Sequence changes in a 94-residue minibinder against a GYD domain-containing protein

The target is a GYD domain-containing protein from a Deltaproteobacteria bacterium, possibly one domain of a longer chain.

Target sequence: MIQINNAKLLKGYDHWKNEFEKESNIQMRERAGIKVLAYGWNEERERMYSVVEIESPESVKQVLMSPEGMQAIQDAGVDMTSMEMIPLT

Starting binder sequence, the first reference: SKKSKSEQLEDFIKKLKKVYKDNPELYKKAKKIAELAANGKLKFDEDEEDEIKNIFKNIRKKAIEAGEFDEEFEDFFFQLTFQFFLVKLERWLQ

The two are predicted to dock like this:
């Protein structure tokens, strides 16, 4: 399943990108079966966008609910109320 | 060494009462949503999603304006908004 994720950022894009690119976060996404296809900042909408391929929705859910997963998202400064998930065929 | 989740919720709600001292109707909504989220009972459909999201956005905005958005408030607020996200995630992963 391919999905477009987007959200507002509370600590700016440079901070988010630095967290997103950490080896520990890369390994966490690999364990969850998430392949990152693209990511970036949309200046006009003031939002982060990422395109991911998800192998196992249940594994993604379990990783995100873990203390490690929740902390990683919080550290990256994602505004979770703004988060949108747009599935592509 | 840490407060229980019930104690964290109680302290959060006390701050909401301060934050919304001039708007008891918004206080009631904010309190209800915080209690449901903290207890893992938050549920909503697509028609209700925007209303719930706007309640959380207003909580953040008003808490910052009132000077009540300290680290403890922010950490608990994140946990509540994460519960909001999980409701959406569950729906999209079905």
């Amino acid at each position: 399943m391919i999905q477009i994720n987007n959200a507002k950022l509370l600590k700016g894009y440079d901070h988010w990108k630095n967290e997103f690119e950490k080896e520990s976060n890369i390994q966490m996404r690999e364990r969850a079966g998430i392949k990152v296809l693209a990511y970036g900042w949309n200046e006009e909408r003031e939002r982060m966008y990422s395109v991911v391929e998800i192998e196992s929705p249940e594994s993604v859910k379990q990783v995100l609910m873990s203390p490690e997963g929740m902390q990683a998202i919080q550290d990256a400064g994602v505004d979770m109320t703004s988060m949108e998930m747009i599935p592509l065929t | 060494s840490k407060k229980s989740k019930s104690e964290q919720l109680e302290d959060f709600i006390k701050k909401l009462k301060k934050v919304y001292k001039d708007n008891p109707e918004l206080y009631k909504k904010a309190k209800k949503i915080a209690e449901l989220a903290a207890n893992g009972k938050l549920k909503f459909d697509e028609d209700e999603e925007d209303e719930i999201k706007n309640i959380f956005k207003n909580i953040r905005k008003k808490a910052i304006e009132a000077g009540e958005f300290d680290e403890e408030f922010e950490d608990f607020f994140f946990q509540l908004t994460f519960q909001f996200f999980l409701v959406k995630l569950e729906r999209w992963l079905q």

All structures and binding outcomes described here are computed from models, and none has been tested by experiment.

The first mutant combines A63I+D75N+T81G+E90K. In the reference, binder A63 on helix 3 has no lasting contact with the target. The other positions lie on helix 4, where D75 hydrogen-bonds to target Q74, T81 packs against the target's own T81, and E90 forms a salt bridge with target K61. The mutant is computed to be unfavorable, and the reference stands. N75 keeps the bond to Q74, but G81 only grazes target M80 and T81, and K90 has no steady partner, although W92 now reaches target P57. A likely factor is charge, since K90 places a positive side chain where an acid had paired with K61; the swaps are not separated, however.

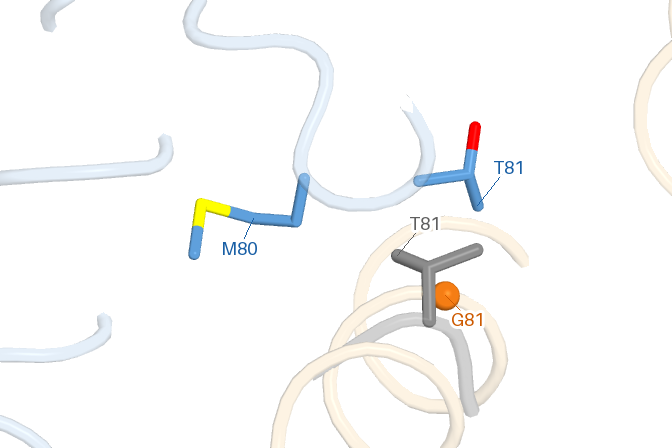
Close-up of T81G near target M80 and T81, with the old side chain in gray, the new one in orange and the target's residues in blue. Dashes in these pictures mark polar contacts in a single prediction; some don't hold up in repeat predictions, and the text doesn't count them.

The next mutant carries F56Q+F78V+K88E+L89V. Binder F56, on helix 3, packs against target T81. On helix 4, F78 covers target M70, I73, Q74 and M80, K88 hydrogen-bonds to the backbone of M83, and L89 lies against K61 and M85. This mutant ranks far worse, and the reference is kept. The model gives no dependable placement, so the new contacts cannot be read. Valine offers less nonpolar surface than phenylalanine to the patch around M70, which may contribute, but no single swap can be blamed.

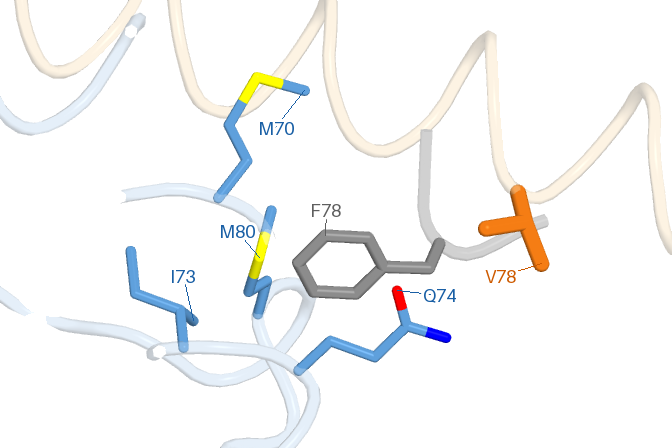
Close-up of F78V with target M70, I73, Q74 and M80.

F56V+F78S+K88L+L93W returns to some of the same positions. F56, F78 and K88 start from the contacts just described, while L93, near the end of helix 4, makes only slight contact with target P57 and K61. The result is again computed to be strongly unfavorable, and nothing carries forward. No reliable pose emerges to show what the new side chains do. Serine is small and polar, a poor match for the nonpolar residues F78 covers, and leucine at 88 cannot hydrogen-bond through its side chain; either could matter, but the test does not isolate them.

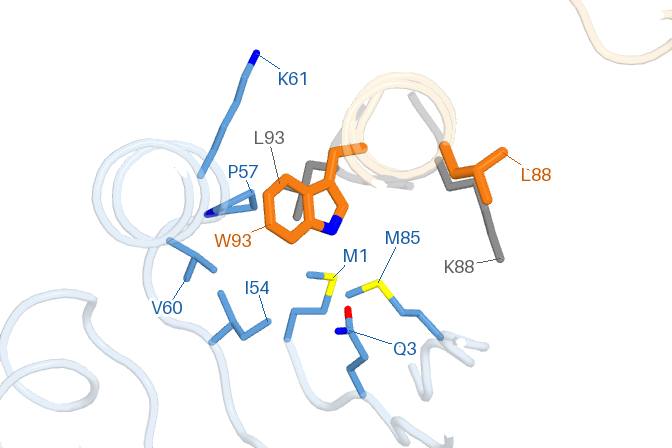
Close-up of L93W and K88L, with target residues including M1, Q3, P57, K61 and M85.

A single swap follows, E90D, at the helix 4 position whose glutamate pairs with target K61. It is computed to be neutral, and the reference keeps E90. D90 retains the salt bridge, while binder K57 no longer sits close to the like-charged K8 of the target. Aspartate is shorter but carries the same negative charge, which probably explains why so little changes.

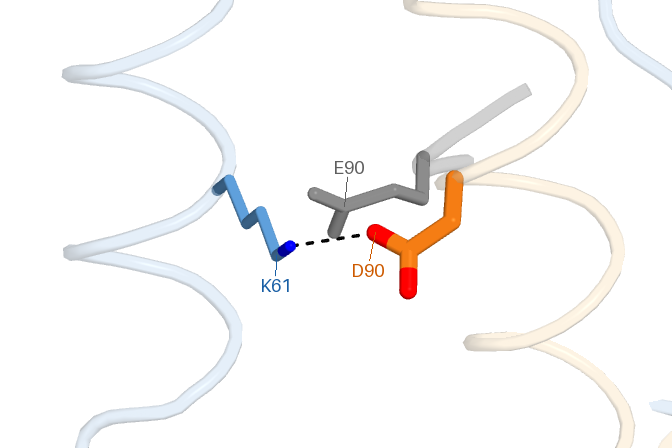
Close-up of E90D beside target K61.

F78Y+T81Q+W92Y changes three helix 4 positions. F78 covers M70, I73, Q74 and M80, binder T81 packs on target T81, and W92 rests on target M85 and P87. The mutant ranks worse, so the reference is unchanged. Y78 gains hydrogen bonds to the backbone of target I73 and V78 but gives up M70, which binder Q79 now touches. Q81 still packs on target T81, and Y92 reaches M1 and Q3, with a hydrogen bond to Q3, while holding M85 and P87. On contacts alone this looks like a richer interface, so the contacts do not explain the lower rank.

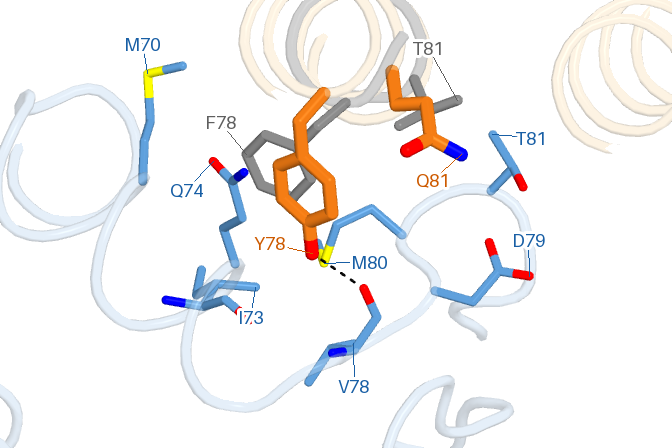
Close-up of F78Y and T81Q, with target residues including M70, I73, Q74, M80 and T81.

In D75E+F85Y+K88D, D75 and K88 begin with their hydrogen bonds to target Q74 and to the backbone of M83. F85, also on helix 4, packs among target L64, M80, M83 and M85. The prediction is far worse than the reference, which stays in place. The mutant has no trustworthy pose, so its contacts remain unknown. K88D reverses the charge at a position that had been bonded to the target, a plausible source of trouble, though the other two swaps may share in it.

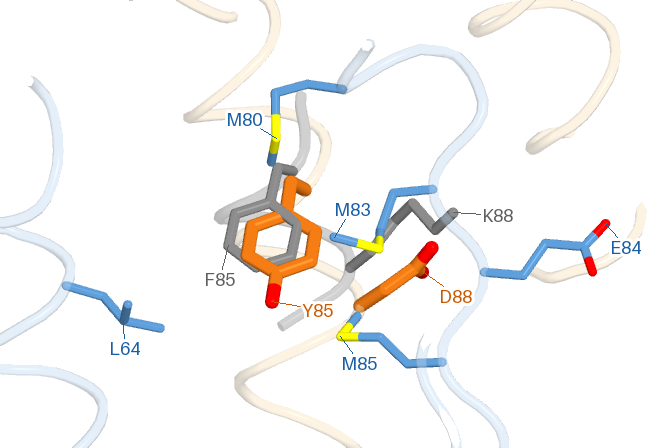
Close-up of F85Y and K88D with target L64, M80, M83, E84 and M85.

F85N then tests position 85 alone, replacing the phenylalanine that packs among L64, M80, M83 and M85. The mutant ranks level with the reference, and F85 is retained. N85 hydrogen-bonds to the backbone of M80 and still packs on M80 and M83, but loses L64 and M85. Nearby, binder K57 moves onto target T81 and away from K8, and R60 bonds to target D79 and T81, while binder F56 and T81 let go of target T81. The new polar contacts may offset the lost nonpolar ones.

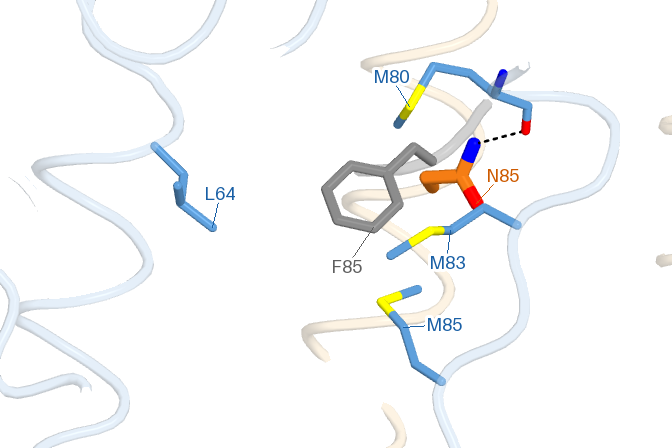
Close-up of F85N with target L64, M80, M83 and M85.

K53R+F56I+F85H changes two helix 3 residues that pack on target T81, together with F85 and its nonpolar surroundings on helix 4. It is computed to be far less favorable, and the reference remains. No pose can be relied on here either. Histidine is more polar than phenylalanine and may suit the surrounding methionines and leucine less well, but the combination leaves its share of the loss unknown.

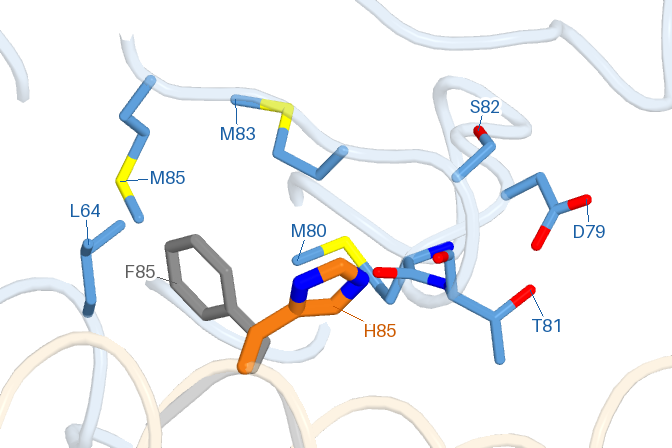
Close-up of F85H, laid onto the earlier design's pose, with target residues including L64, M80, M83 and M85.

K53T is tried by itself, shortening the helix 3 lysine that packs on target T81. The outcome is about even, and K53 stays. T53 hardly meets target T81, and binder F56 and F84 also lose that residue, but K57 and F77 now pack on it and K57 leaves the neighborhood of K8. R60 gains a salt bridge with target D79. The likely reading is that other side chains can cover T81 when the lysine does not.

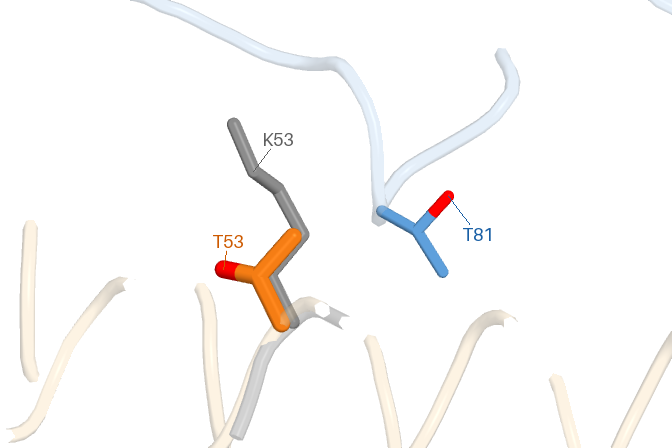
Close-up of K53T at target T81.

W92F is another single swap, at the helix 4 tryptophan that packs on target M85 and P87. This mutant ranks better and becomes the new reference, now with F92. F92 keeps M85 and P87 and also packs on M1, Q3 and I86, spreading across the target's strands. A smaller aromatic ring may simply fit this mostly nonpolar surface better.

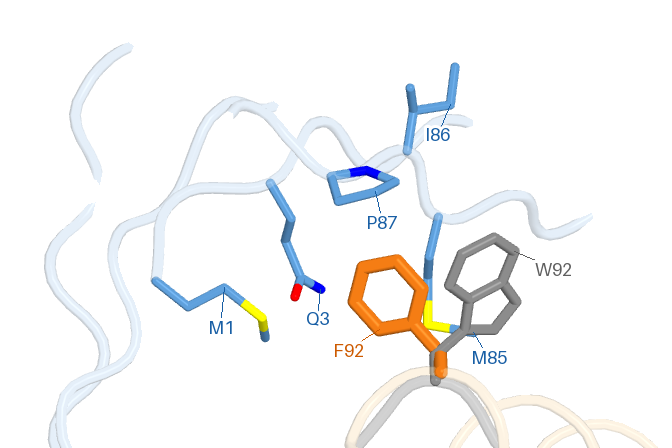
Close-up of W92F with target M1, Q3, M85, I86 and P87.

S6K+K57Q+D75N+F76L is built on that reference. S6, on helix 1, and F76, on helix 4, have no lasting target contact. K57, on helix 3, sits near target K8, a lysine of the same charge, and D75 bonds to Q74. The mutant is computed to be favorable, and all four swaps carry forward. Q57 hydrogen-bonds to target T81 and packs on it, N75 keeps its bond to Q74, and R60 gains a salt bridge with target D79; K6 and L76 still touch nothing steadily. Removing a positive charge from beside K8 is a likely benefit, though the gain belongs to the group.

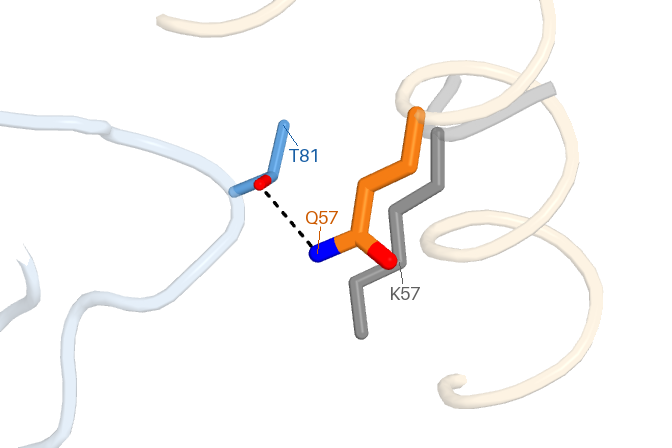
Close-up of K57Q at target T81.

F56M+F78I+F85A+E90K alters four contact positions at once. In the current reference, F56 makes only slight contact with target T81, F78 and F85 cover their nonpolar patches, and E90 pairs with K61. The combination ranks far worse and is dropped. Its modeled pose is too uncertain to interpret. Less aromatic surface and a lysine facing K61 are both plausible costs, and the test cannot weigh one against the other.

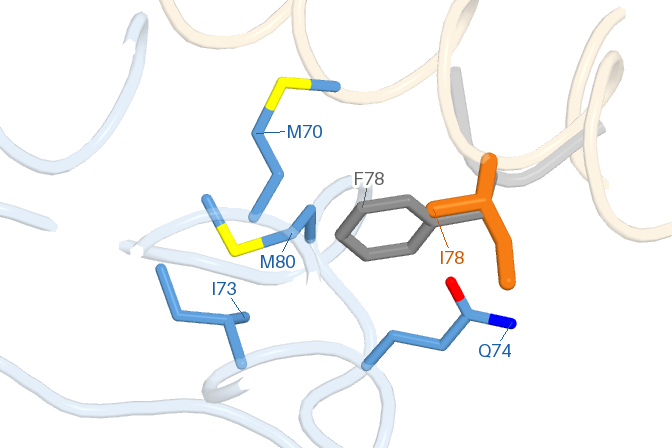
Close-up of F78I with target M70, I73, Q74 and M80.

F82Y+F84Y+F92L+L93V stays entirely on helix 4. F82 packs on target L64, M70 and M80, F84 on T81, F92 on M1, Q3, M85, I86 and P87, and L93 on P57 and K61. Overall the mutant is computed to be neutral, and the reference holds. Y82 adds I73 and a hydrogen bond to the backbone of L64, Y84 still packs on target T81, and L89 gains L64. Against that, L92 retains only M85, and V93 only P57. Gains around position 82 may balance losses near the helix end.

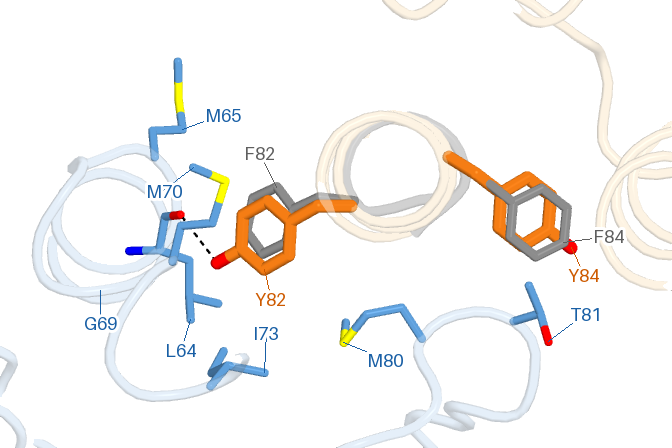
Close-up of F82Y and F84Y, with target residues including L64, M70, I73, M80 and T81.

F78W alone enlarges the aromatic residue that covers M70, I73, Q74 and M80. It brings no clear change in predicted binding, so F78 remains. W78 holds the same target residues and adds a hydrogen bond to the backbone of target V78, while R60 loses its salt bridge with D79. Both side chains are large and aromatic, which probably accounts for the near tie.

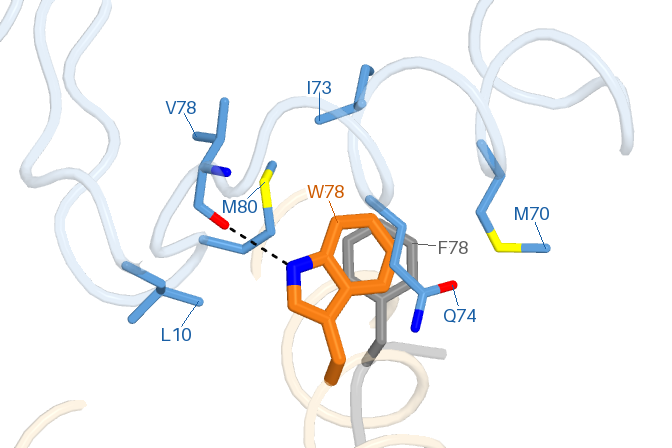
Close-up of F78W, with target residues including M70, I73, Q74, V78 and M80.

Q57H+F85I+K88I+F92V pairs one helix 3 swap with three on helix 4. Q57 bonds to and packs on target T81, F85 lies among L64, M80, M83 and M85, K88 bonds to the backbone of M83, and F92 spans M1, Q3, M85, I86 and P87. The mutant is computed to be strongly unfavorable, and the reference is untouched. H57 still packs on target T81 and bonds to its backbone. I85 keeps only M80 and M85, I88 packs on M85 without the bond to M83, and V92 is left with P87. L93 gains M1, but R60 loses D79. Reduced nonpolar coverage together with a lost hydrogen bond is the likely reason.

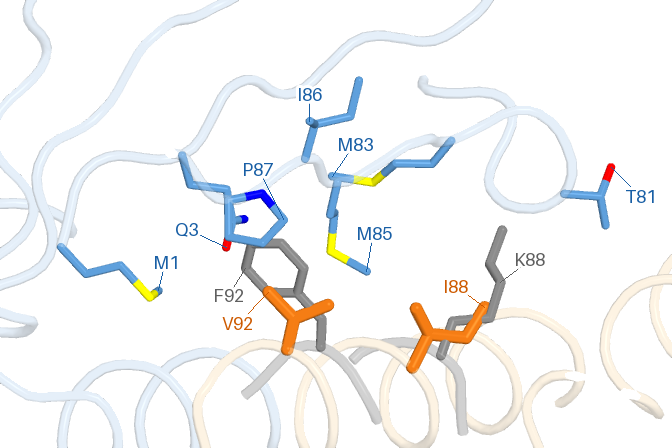
Close-up of F92V and K88I, with target residues including M1, Q3, M83, M85 and P87.

F69V+F77Y+E90D combines a loop residue, F69, and a helix 4 residue, F77, neither in steady contact with the target, with E90 and its salt bridge to K61. This mutant ranks better, so V69, Y77 and D90 join the reference. V69 still has no steady contact, Y77 just reaches target T81, and D90 keeps the salt bridge. F82 now also packs on M65, while R60 gives up D79. These modest shifts do not fully explain the gain, and since E90D alone is neutral in the starting design, the credit stays with the combination.

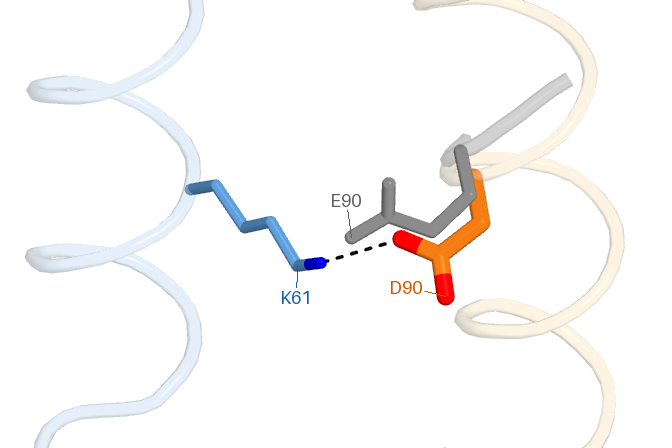
Close-up of E90D beside target K61 in the later design.

R60Q replaces the helix 3 arginine that packs on L10, in a target loop. It is computed to be unfavorable, and R60 stays. Q60 has no lasting target contact, and F82 no longer reaches M65. Glutamine is shorter and uncharged, so it probably cannot take over the arginine's role beside L10.

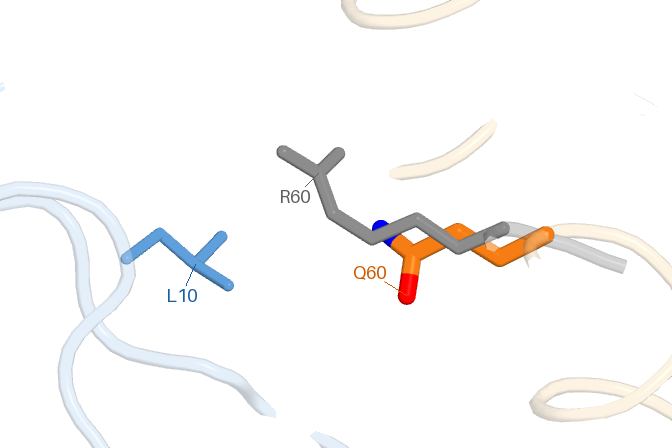
Close-up of R60Q near target L10.

D90M removes the acid that forms the salt bridge with target K61. The mutant ranks worse, and D90 is kept. M90 still packs on K61, but the charge pairing is gone, and F82 again loses M65. Methionine cannot balance the lysine's positive charge, which is the likely reason.

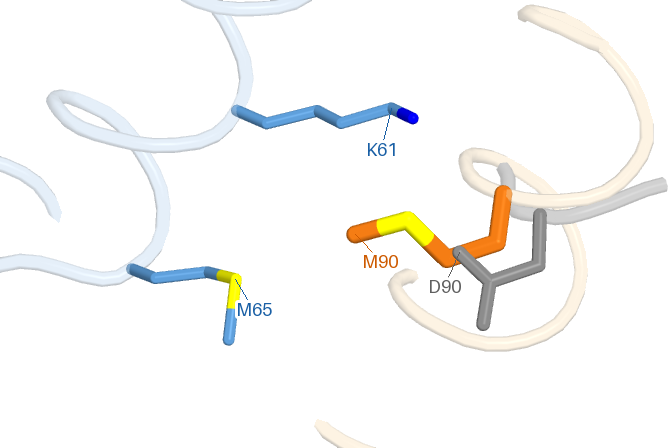
Close-up of D90M with target K61 and M65.

K53T+F78W+F82R+F92W mixes familiar positions with a new charge. K53 packs on target T81, F78 on M70, I73, Q74 and M80, F82 on L64, M65, M70 and M80, and F92 on Q3, M85 and P87. The mutant is computed to be far less favorable and is not carried forward. T53 only brushes target T81, W78 loses M80, and W92 holds M85 and gains P57 but drops Q3 and P87. R82 bonds to the backbone of L64 and M65 yet packs only on M70, and K88 loses its bond to M83. K53T and F78W are each neutral alone in earlier references, so the charged arginine in a nonpolar patch is a reasonable suspect, though F92W and the combination itself remain possible causes.

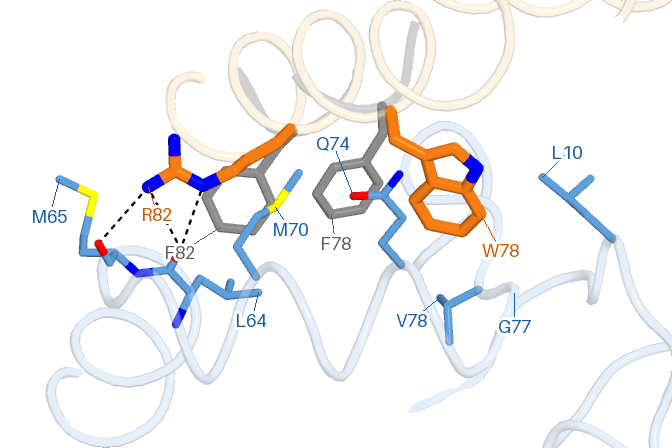
Close-up of F78W and F82R, with target residues including L64, M65, M70, Q74 and V78.

The best design overall is therefore the reference formed by F69V+F77Y+E90D on top of the earlier gains. Relative to the start it carries S6K+K57Q+F69V+D75N+F76L+F77Y+E90D+W92F, and it is predicted to rank far better.

Final binder sequence: SKKSKKEQLEDFIKKLKKVYKDNPELYKKAKKIAELAANGKLKFDEDEEDEIKNIFQNIRKKAIEAGEVDEEFENLYFQLTFQFFLVKLDRFLQ

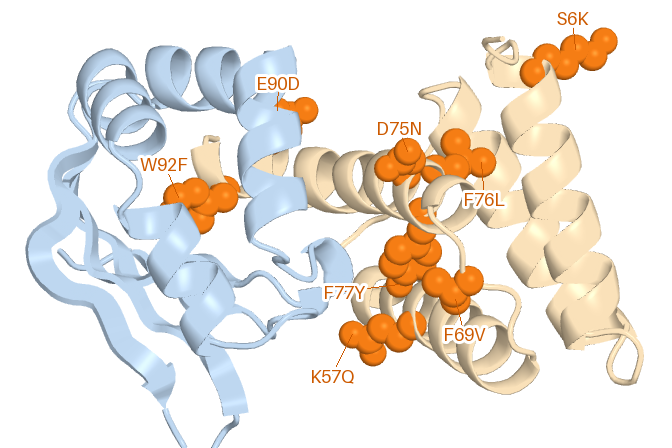
The whole final complex, with the target in pale blue, the binder in pale orange and the side chains that differ from the start as orange spheres.

The predictions favor a binder that lays one largely nonpolar helix across this target and frames it with a few well-placed polar groups. Binder positions 78, 82 and 85 cover the target's L64, M70, I73 and M80 region. Position 78 favors a large aromatic: tryptophan alone matches phenylalanine, while valine, serine and isoleucine appear only in much weaker combinations. Position 82 accepts tyrosine within a neutral group, but arginine there is a risk. Position 85 is less strict than its contacts suggest, since asparagine alone is neutral. At 92, phenylalanine is preferred to tryptophan against the strand residues around M85 and P87.

Among the polar positions, 90 should be acidic to pair with target K61; aspartate and glutamate both serve, methionine alone is worse, and lysine occurs only in losing groups. Arginine at 60 is worth keeping beside L10. At 57, a neutral glutamine that bonds to target T81 looks safer than a lysine near K8, and at 75 either aspartate or asparagine holds Q74. Lysine at 88 deserves caution: every replacement sits in a far worse combination, but none is tested alone. The same doubt covers phenylalanine at 56, whereas lysine at 53 appears dispensable. What to avoid, on these predictions, is positive charge facing K8 or K61, charge within the methionine-rich patch, and the loss of several nonpolar contacts at once.